The target is a DUF960 family protein from Turicibacter sanguinis: MKRYLTSGVNEKVPIQIQLFCWNEYDKCNQNQESDYLHIFRIEAIQEVVGYKLNIIHEQEQPLYSCSHQINWNSLIDVDKIYIIKQDDYEIMLLAEEY

The starting antibody Fv, with its heavy chain (HC) and light chain (LC) each numbered sequentially, is: VH: EVQLVESGGGLVQPGGSLRLSCAASGFTNYAGVMHWVRQAPGKGLEWVASINSLVGRTSYADSVKGRFTISADTSKNTAYLQMNSLRAEDTAVYYCARRARPSSSSDYFRLYWGQGTLVTVSS VL: DIQMTQSPSSLSASVGDRVTITCRASQSIFGDVAWYQQKPGKAPKLLIYSASNLDSGVPSRFSGSRSGTDFTLTISSLQPEDFATYYCQQFRLSRMTLTFGQGTKVEIK

Predicted structure:
């Protein structure tokens, strides 16, 4: 299965976040019935020192939602990413590109 | 400026066929989700069909499955609704609606609507 | 599929009244409900998207909120131009189905 990403993802989504989202997508596919469209919401949580990102992995059918926090120390200019599963490839894209 | 213009409505007998078009302007190479929504006289809004050209998927309301076919020609920014085996209860104004490309992720569910085209199925 | 149950089906109100319209979703996902206003012979006009965000140019007397699976459209002080039919609408991305509430006709008392 070939994996692609859009130029928007390449420009705006740090590689650590990309890899995190692919890993969560892979776990979902291994452990349960998986939709063709996966949603990752990214929220910044301000801390006393620095901040964390809350990444919420969701799919609509079957209904699934799971939140994860990771330590983060820079601004991120993206709040929603999709992973779309096709017959012969998978693609990560910004929600605004869909 | 984004505009959606429906065409192809008219008077048709029961059992007949009609093809609606929804031409979009002000979009460039956008293969987004397009919808057909209908409204019978004096009634509420009823979803009919959707196409997502990006992922090659279609979806239909149960009331039209097997009779209607949605399609799109992304090179022309046009969606179509082929309506076969028409019935009196298909009489409605048919709207097309298309998701706007958002300026931010918060605009994902905003739709532009056309003016509608009237389909009358009567003997 | 998600069903949207909208209430009331109609209401009568006076200019200046506070009007509340409710939609209930049959199951919970996100606050991705939109609210539309429709006047006779016109296409629906977007008022609220993502449960609570005003569309551009919509008066601030309109507001939307969510509590669990309940979604509310509020008009804080009804104006003459607000007499119309209102619809809630939900869209599922993966199934690509739109679901509309039955509509609420707001009439002048």

However plausible they seem, the structures and binding effects described here are all computed predictions, not measurements.

What happens when HC G32N gives a glycine in CDR-H1 an amide side chain? Predicted binding stays about the same, and the starting design remains the incumbent, the best so far. Glycine has no steady contact with the target, and asparagine only grazes the target's E97 and Y98, apparently too lightly to matter.

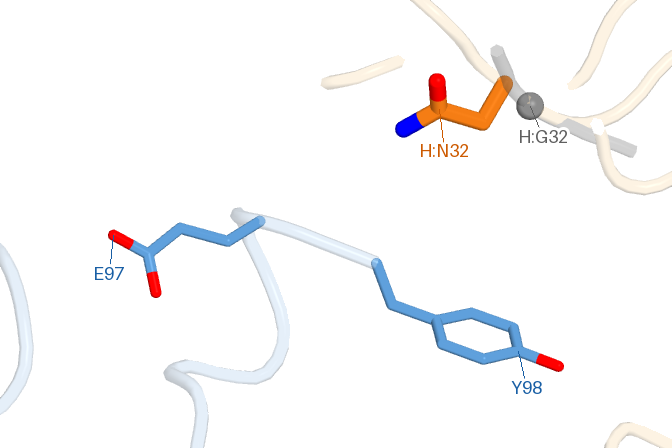
HC G32N beside target E97 and Y98, with the old side chain in gray, the new one in orange and target residues in blue. In every panel, a dashed line is a polar contact in that particular model; the text counts only contacts that most of the models share.

How does an aromatic ring in the same loop, HC N29F, fare? The design is level with the incumbent by the score and is set aside. Neither asparagine nor phenylalanine engages the target steadily, so the added hydrophobic surface seems to find no partner.

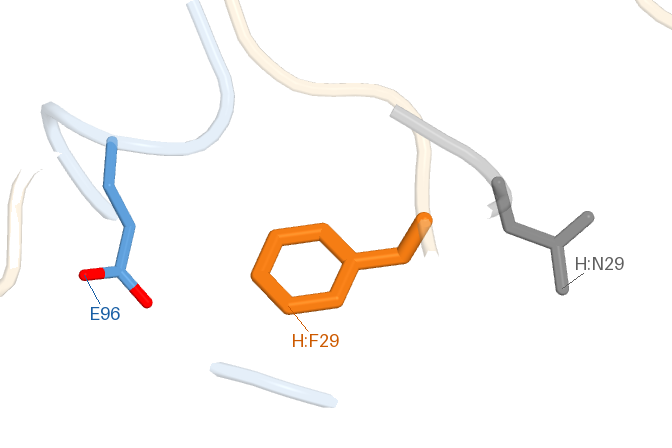
HC N29F near target E96, with the old binder laid onto the new pose.

Does it matter if LC I29V shortens a CDR-L1 side chain by one carbon? By the model, binding is about as likely as before, and isoleucine stays. Both residues are branched and nonpolar, and neither has a lasting contact with the target.

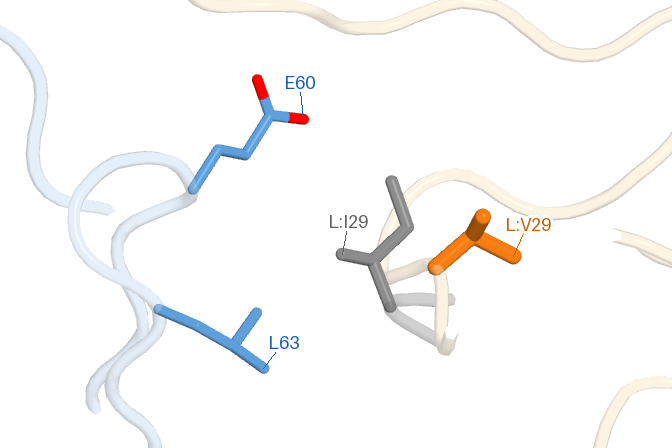
LC I29V with target E60 and L63.

What does HC R57S do in CDR-H2? It is predicted to weaken binding greatly and is dropped. Arginine lies against the target's Y36, whereas the serine design cannot be placed on the target with confidence. Arginine's long chain and flat guanidinium group suit an aromatic neighbor, and serine is probably too short to reach the ring.

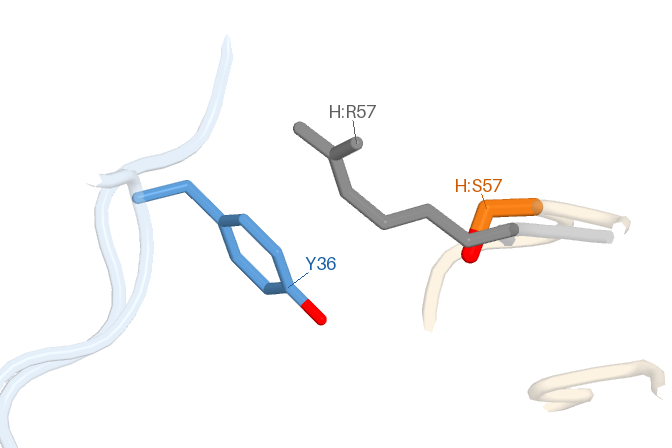
HC R57S beside target Y36, with the variant laid onto the earlier design's pose.

And if LC F91Y adds a hydroxyl to a ring in CDR-L3? This design is far inferior by the score, so phenylalanine stays. The original ring only brushes the target's E60, yet with tyrosine no reliable binding arrangement emerges. That faint contact does not explain the result; perhaps the hydroxyl disturbs the packing that shapes the loop.

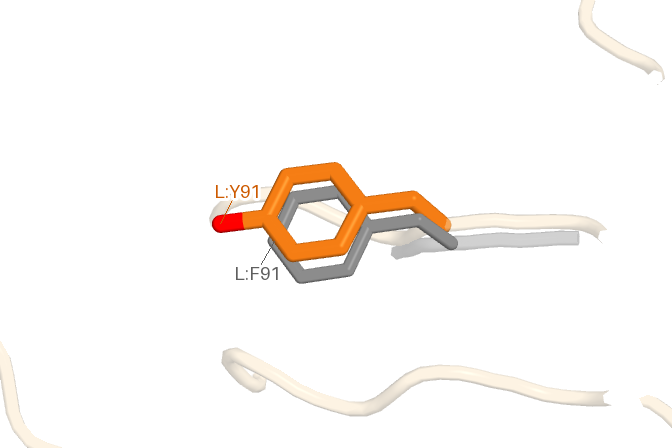
LC F91Y laid onto the earlier design's pose, with no target residue near enough to draw.

What comes of LC R92L, which trades a positive charge in CDR-L3 for a nonpolar side chain? The swap is predicted to strengthen binding, and this design becomes the incumbent. Arginine hydrogen-bonds to the target's Q61 and the backbone of its E60; leucine gives up those bonds and rests against E60, whose side chain has a nonpolar stretch below its charged tip.

The heavy chain adjusts too. HC V33 now meets target Y98 and forms a backbone-to-backbone hydrogen bond with it, HC N52 loses its bond to that tyrosine, and HC L54 shifts from target Y98 to E97. The gain may come from the local fit, this wider rearrangement, or both.

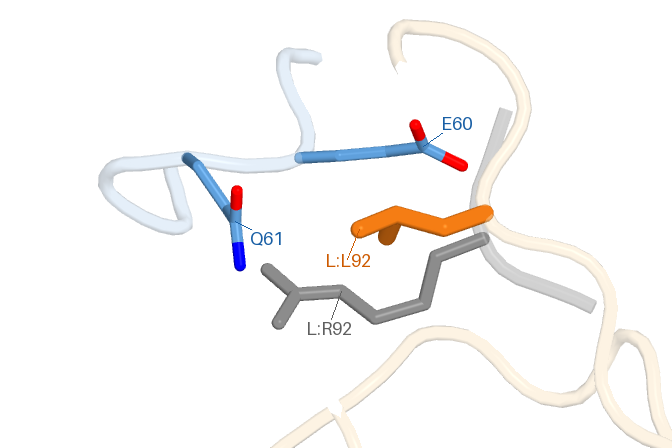
LC R92L with target E60 and Q61.

How does the same position respond to a negative charge, LC L92D? The design is far less likely to bind, by the model, and leucine is retained. Where leucine sits against target E60, aspartate leaves the placement of the antibody uncertain. Repulsion between the carboxylates is a likely cause, which fits both leucine and arginine being accommodated here.

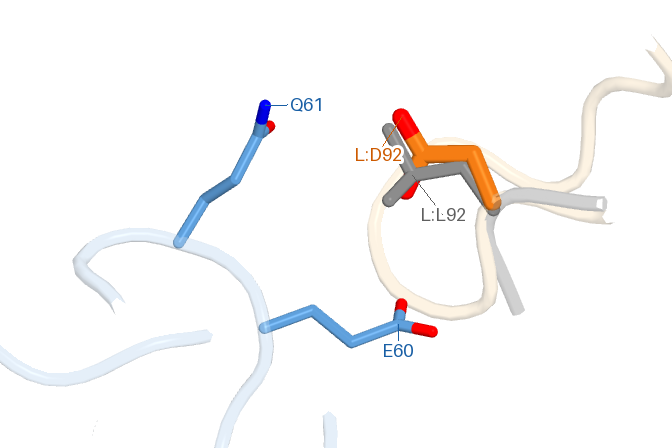
LC L92D near target E60 and Q61, with the variant laid onto the earlier design's pose.

What if HC G32F puts a large ring in place of the CDR-H1 glycine? The result is inferior by the score and is discarded. In this incumbent glycine already skims the target's E97 and Y98, and phenylalanine does no more. Meanwhile HC V33 and HC R99 lose their hydrogen bonds to the backbone of target Y98, and HC L54 leaves target E97. Since asparagine is tolerated in the starting design, the ring's greater bulk may be what unsettles the hold on the target's C-terminus.

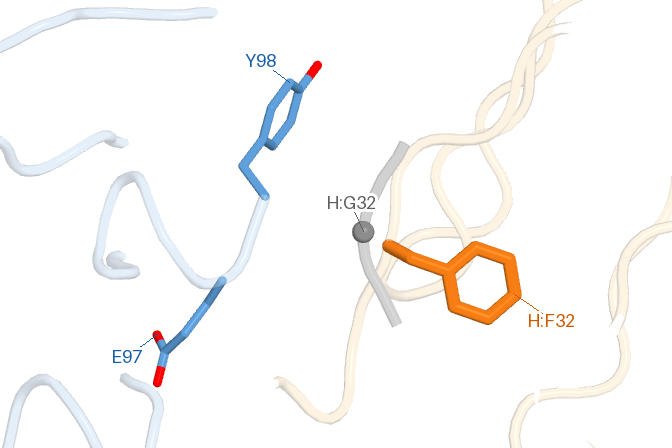
HC G32F with target E97 and Y98.

What follows when LC F30I replaces a CDR-L1 ring with a branched aliphatic group? By the model, this design is more likely to bind, and it takes over as the incumbent. Phenylalanine touches the target's E58, Q59, E60 and L63, and isoleucine keeps all but E60. A compact side chain may fit this patch more comfortably, without holding an electron-rich ring beside that glutamate.

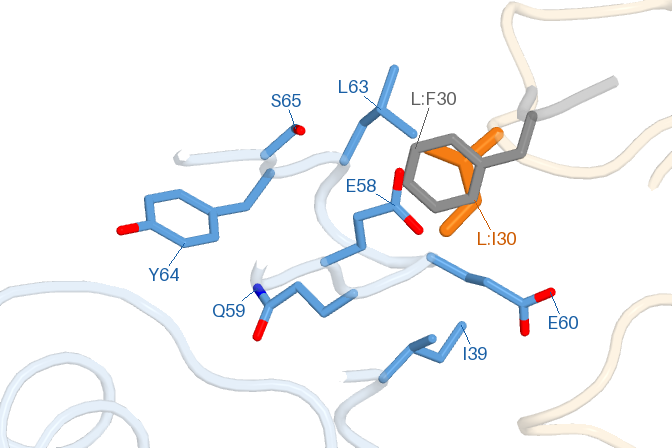
LC F30I among target residues including E58, Q59, E60 and L63.

Does moving the branch point, with LC I30L, make a difference? It is predicted to weaken binding, so isoleucine remains. Leucine keeps target E58 and L63 but exchanges Q59 for E60. Farther away, the hydrogen bonds from HC V33 to target Y98 and from HC R57 to target Q86 disappear, as does the contact of HC L54 with target E97. The change in shape may shift how the whole antibody sits.

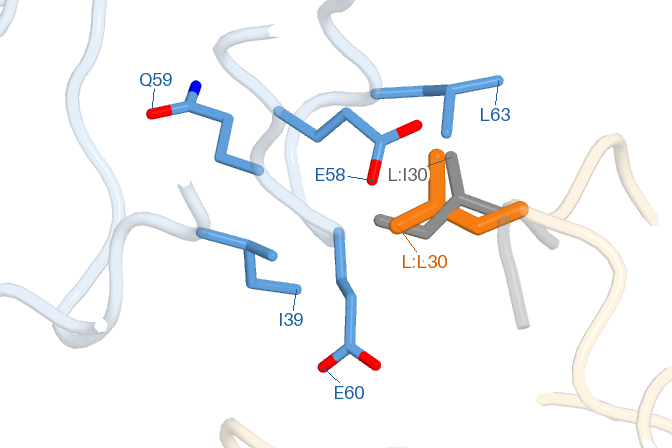
LC I30L with target I39, E58, Q59, E60 and L63.

What is the effect of HC L111T, a smaller, more polar residue in CDR-H3? The design is superior by the score and becomes the incumbent. Neither residue contacts the target steadily, so the effect is presumably indirect, perhaps through the loop's conformation. HC A31, L54 and V55 gain contacts with the target's E97, L93 and I84, respectively, while HC R99 and P102 let go of target E96.

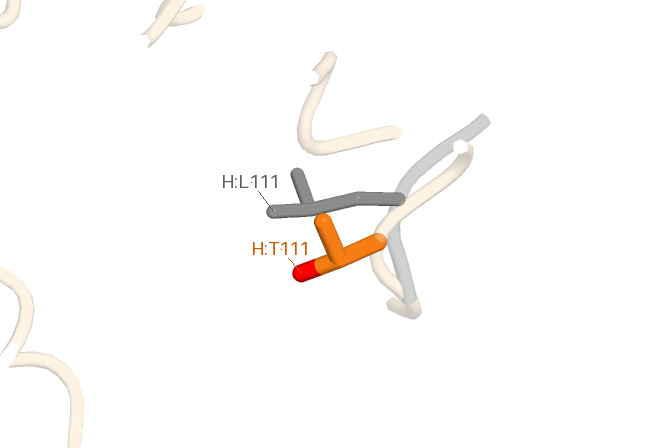
HC L111T, with no target residue close enough to be shown.

How about LC T97S, which removes a methyl group in CDR-L3? Predicted binding is essentially unchanged, and the swap is not carried forward. Threonine and serine both lack a steady partner on the target. The contact between HC V55 and target I84 is lost, at no evident cost.

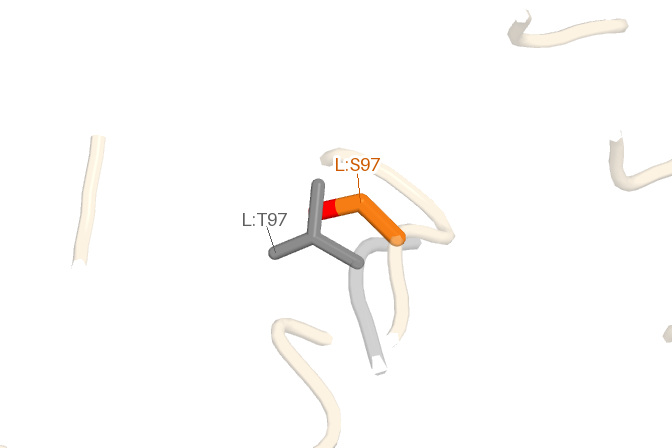
LC T97S, with no target residue within drawing range.

What happens when LC S94V turns a small polar CDR-L3 residue into a nonpolar one? Binding is predicted to weaken sharply, and serine stays. Serine's hydroxyl hydrogen-bonds to the target's D35 and E60, while its backbone bonds to target Y36 and E60. Valine keeps the backbone bonds and the packing with Y36, and adds packing with target L37 and E60, but it has no hydroxyl. Crowding acidic groups without offering them a donor is probably costly. Among other shifts, HC V33 loses its backbone bond to target Y98 as HC N52 and L54 return to that tyrosine.

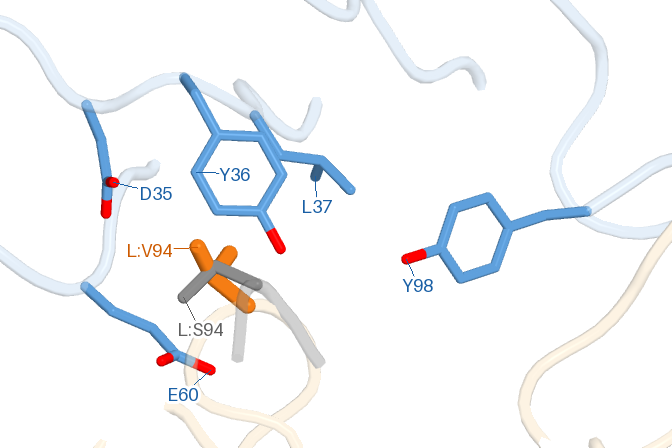
LC S94V with target D35, Y36, L37, E60 and Y98.

How does LC I30L fare now that the incumbent carries HC T111? The two designs are about equal by the score, and isoleucine is kept. Leucine again trades target Q59 for E60, and HC V33 again loses its bond to target Y98; HC L54 and V55 also part from target L93 and I84. The contacts do not explain why the penalty vanishes, so the preference for isoleucine over leucine may depend on the rest of the design.

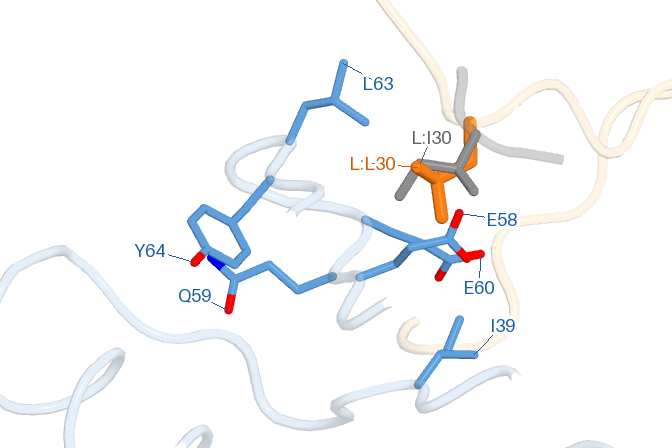
LC I30L among target residues including E58, Q59, E60, L63 and Y64.

What does a larger, aromatic residue do in CDR-L3, as LC L93Y? It makes the design much less likely to bind, by the model, and is rejected. Leucine nestles among the target's L37, I39, Y82 and Y98, with backbone hydrogen bonds to target E60 and Y98. Tyrosine keeps all of these and also presses on E60. Elsewhere, HC G32 gains a backbone bond to target E97, but HC R101 loses its packing with target E96, and LC I30 with target L63. The hydrophobic pocket probably accommodates the ring and its hydroxyl poorly: touching more residues need not mean fitting better.

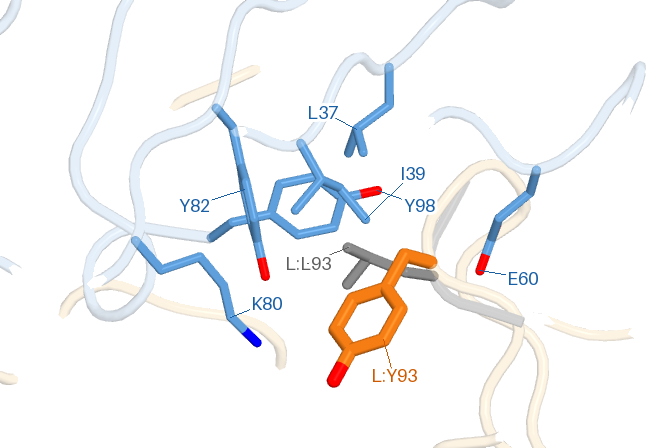
LC L93Y with target L37, I39, E60, K80, Y82 and Y98.

What if the CDR-L3 serine becomes an acid, in LC S94D? By the score this design is far inferior, and the incumbent stands. In place of serine's hydrogen-bond network with target D35, Y36 and E60, there is no dependable model of the complex. Aspartate would likely repel both target acids and, like valine, cannot replace the hydroxyl as a donor.

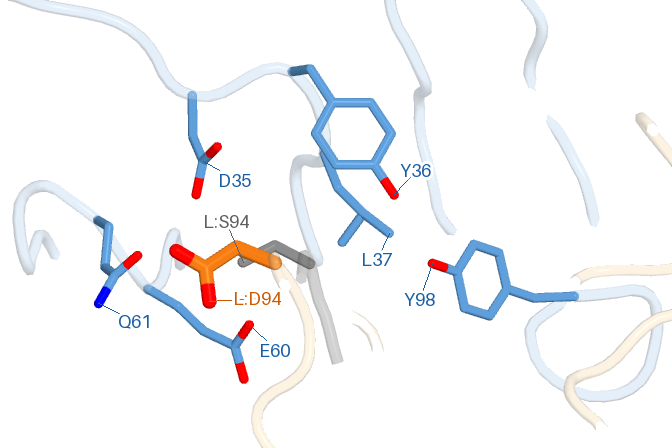
LC S94D near target residues including D35, Y36 and E60, with the variant laid onto the earlier design's pose.

How does the design respond to HC R99S in CDR-H3? The swap is predicted to weaken binding considerably and is not adopted. In the incumbent, arginine only just reaches target Y82, and serine has no steady contact. HC V33 loses both its bond and its packing with target Y98, and HC V55 leaves target I84, although new contacts appear, including a backbone bond from HC G32 to target Y98. Arginine's slight direct contact cannot account for the drop; it may support nearby loops or complement this acidic surface.

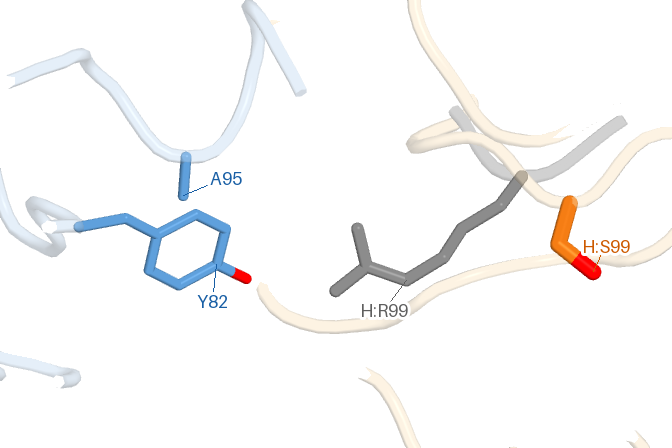
HC R99S with target Y82 and A95.

And HC R99K, which keeps the positive charge there? The design is less likely to bind, by the model, so arginine remains. Lysine lacks even the light touch on target Y82, and the backbone bond between HC V33 and target Y98 is lost again. A milder penalty than serine's suggests that charge or length helps, while arginine's guanidinium supplies something more.

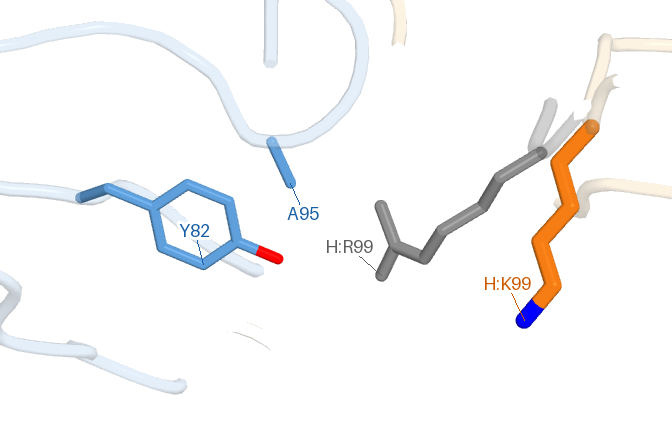
HC R99K with target Y82 and A95.

The best design overall is LC R92L + LC F30I + HC L111T, far superior to the start by the score and with a confidently predicted interface: VH: EVQLVESGGGLVQPGGSLRLSCAASGFTNYAGVMHWVRQAPGKGLEWVASINSLVGRTSYADSVKGRFTISADTSKNTAYLQMNSLRAEDTAVYYCARRARPSSSSDYFRTYWGQGTLVTVSS VL: DIQMTQSPSSLSASVGDRVTITCRASQSIIGDVAWYQQKPGKAPKLLIYSASNLDSGVPSRFSGSRSGTDFTLTISSLQPEDFATYYCQQFLLSRMTLTFGQGTKVEIK

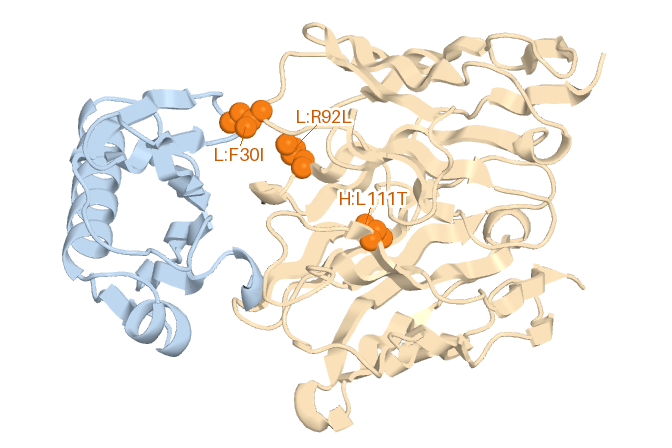
The whole final complex, with the target in pale blue, the binder in pale orange and the side chains that differ from the start as orange spheres.

For this target, the predictions favor a CDR-L3 that pairs hydrophobic fit with precise hydrogen bonding. They call for leucine at LC 93, in the pocket of target L37, I39, Y82 and Y98, and serine at LC 94, offering its hydroxyl to target D35 and E60. Alongside, they prefer moderate aliphatic side chains: leucine at LC 92 against target E60, and isoleucine at LC 30 against target E58, Q59 and L63, where leucine is at best equal.

On the heavy chain, they favor arginine at HC 57, against target Y36 and bonded to Q86, together with arginine at HC 99 and threonine at HC 111, which both seem to act indirectly. The final model also holds target Y98 with HC V33 and forms salt bridges from HC R101 to target D79 and E96 and from LC R95 to target D35, though no swap tests those positions.

The predictions disfavor acids at LC 92 or 94, valine at LC 94, tyrosine at LC 91 or 93, a bulky ring at HC 32, and shorter replacements for the arginines at HC 57 and 99.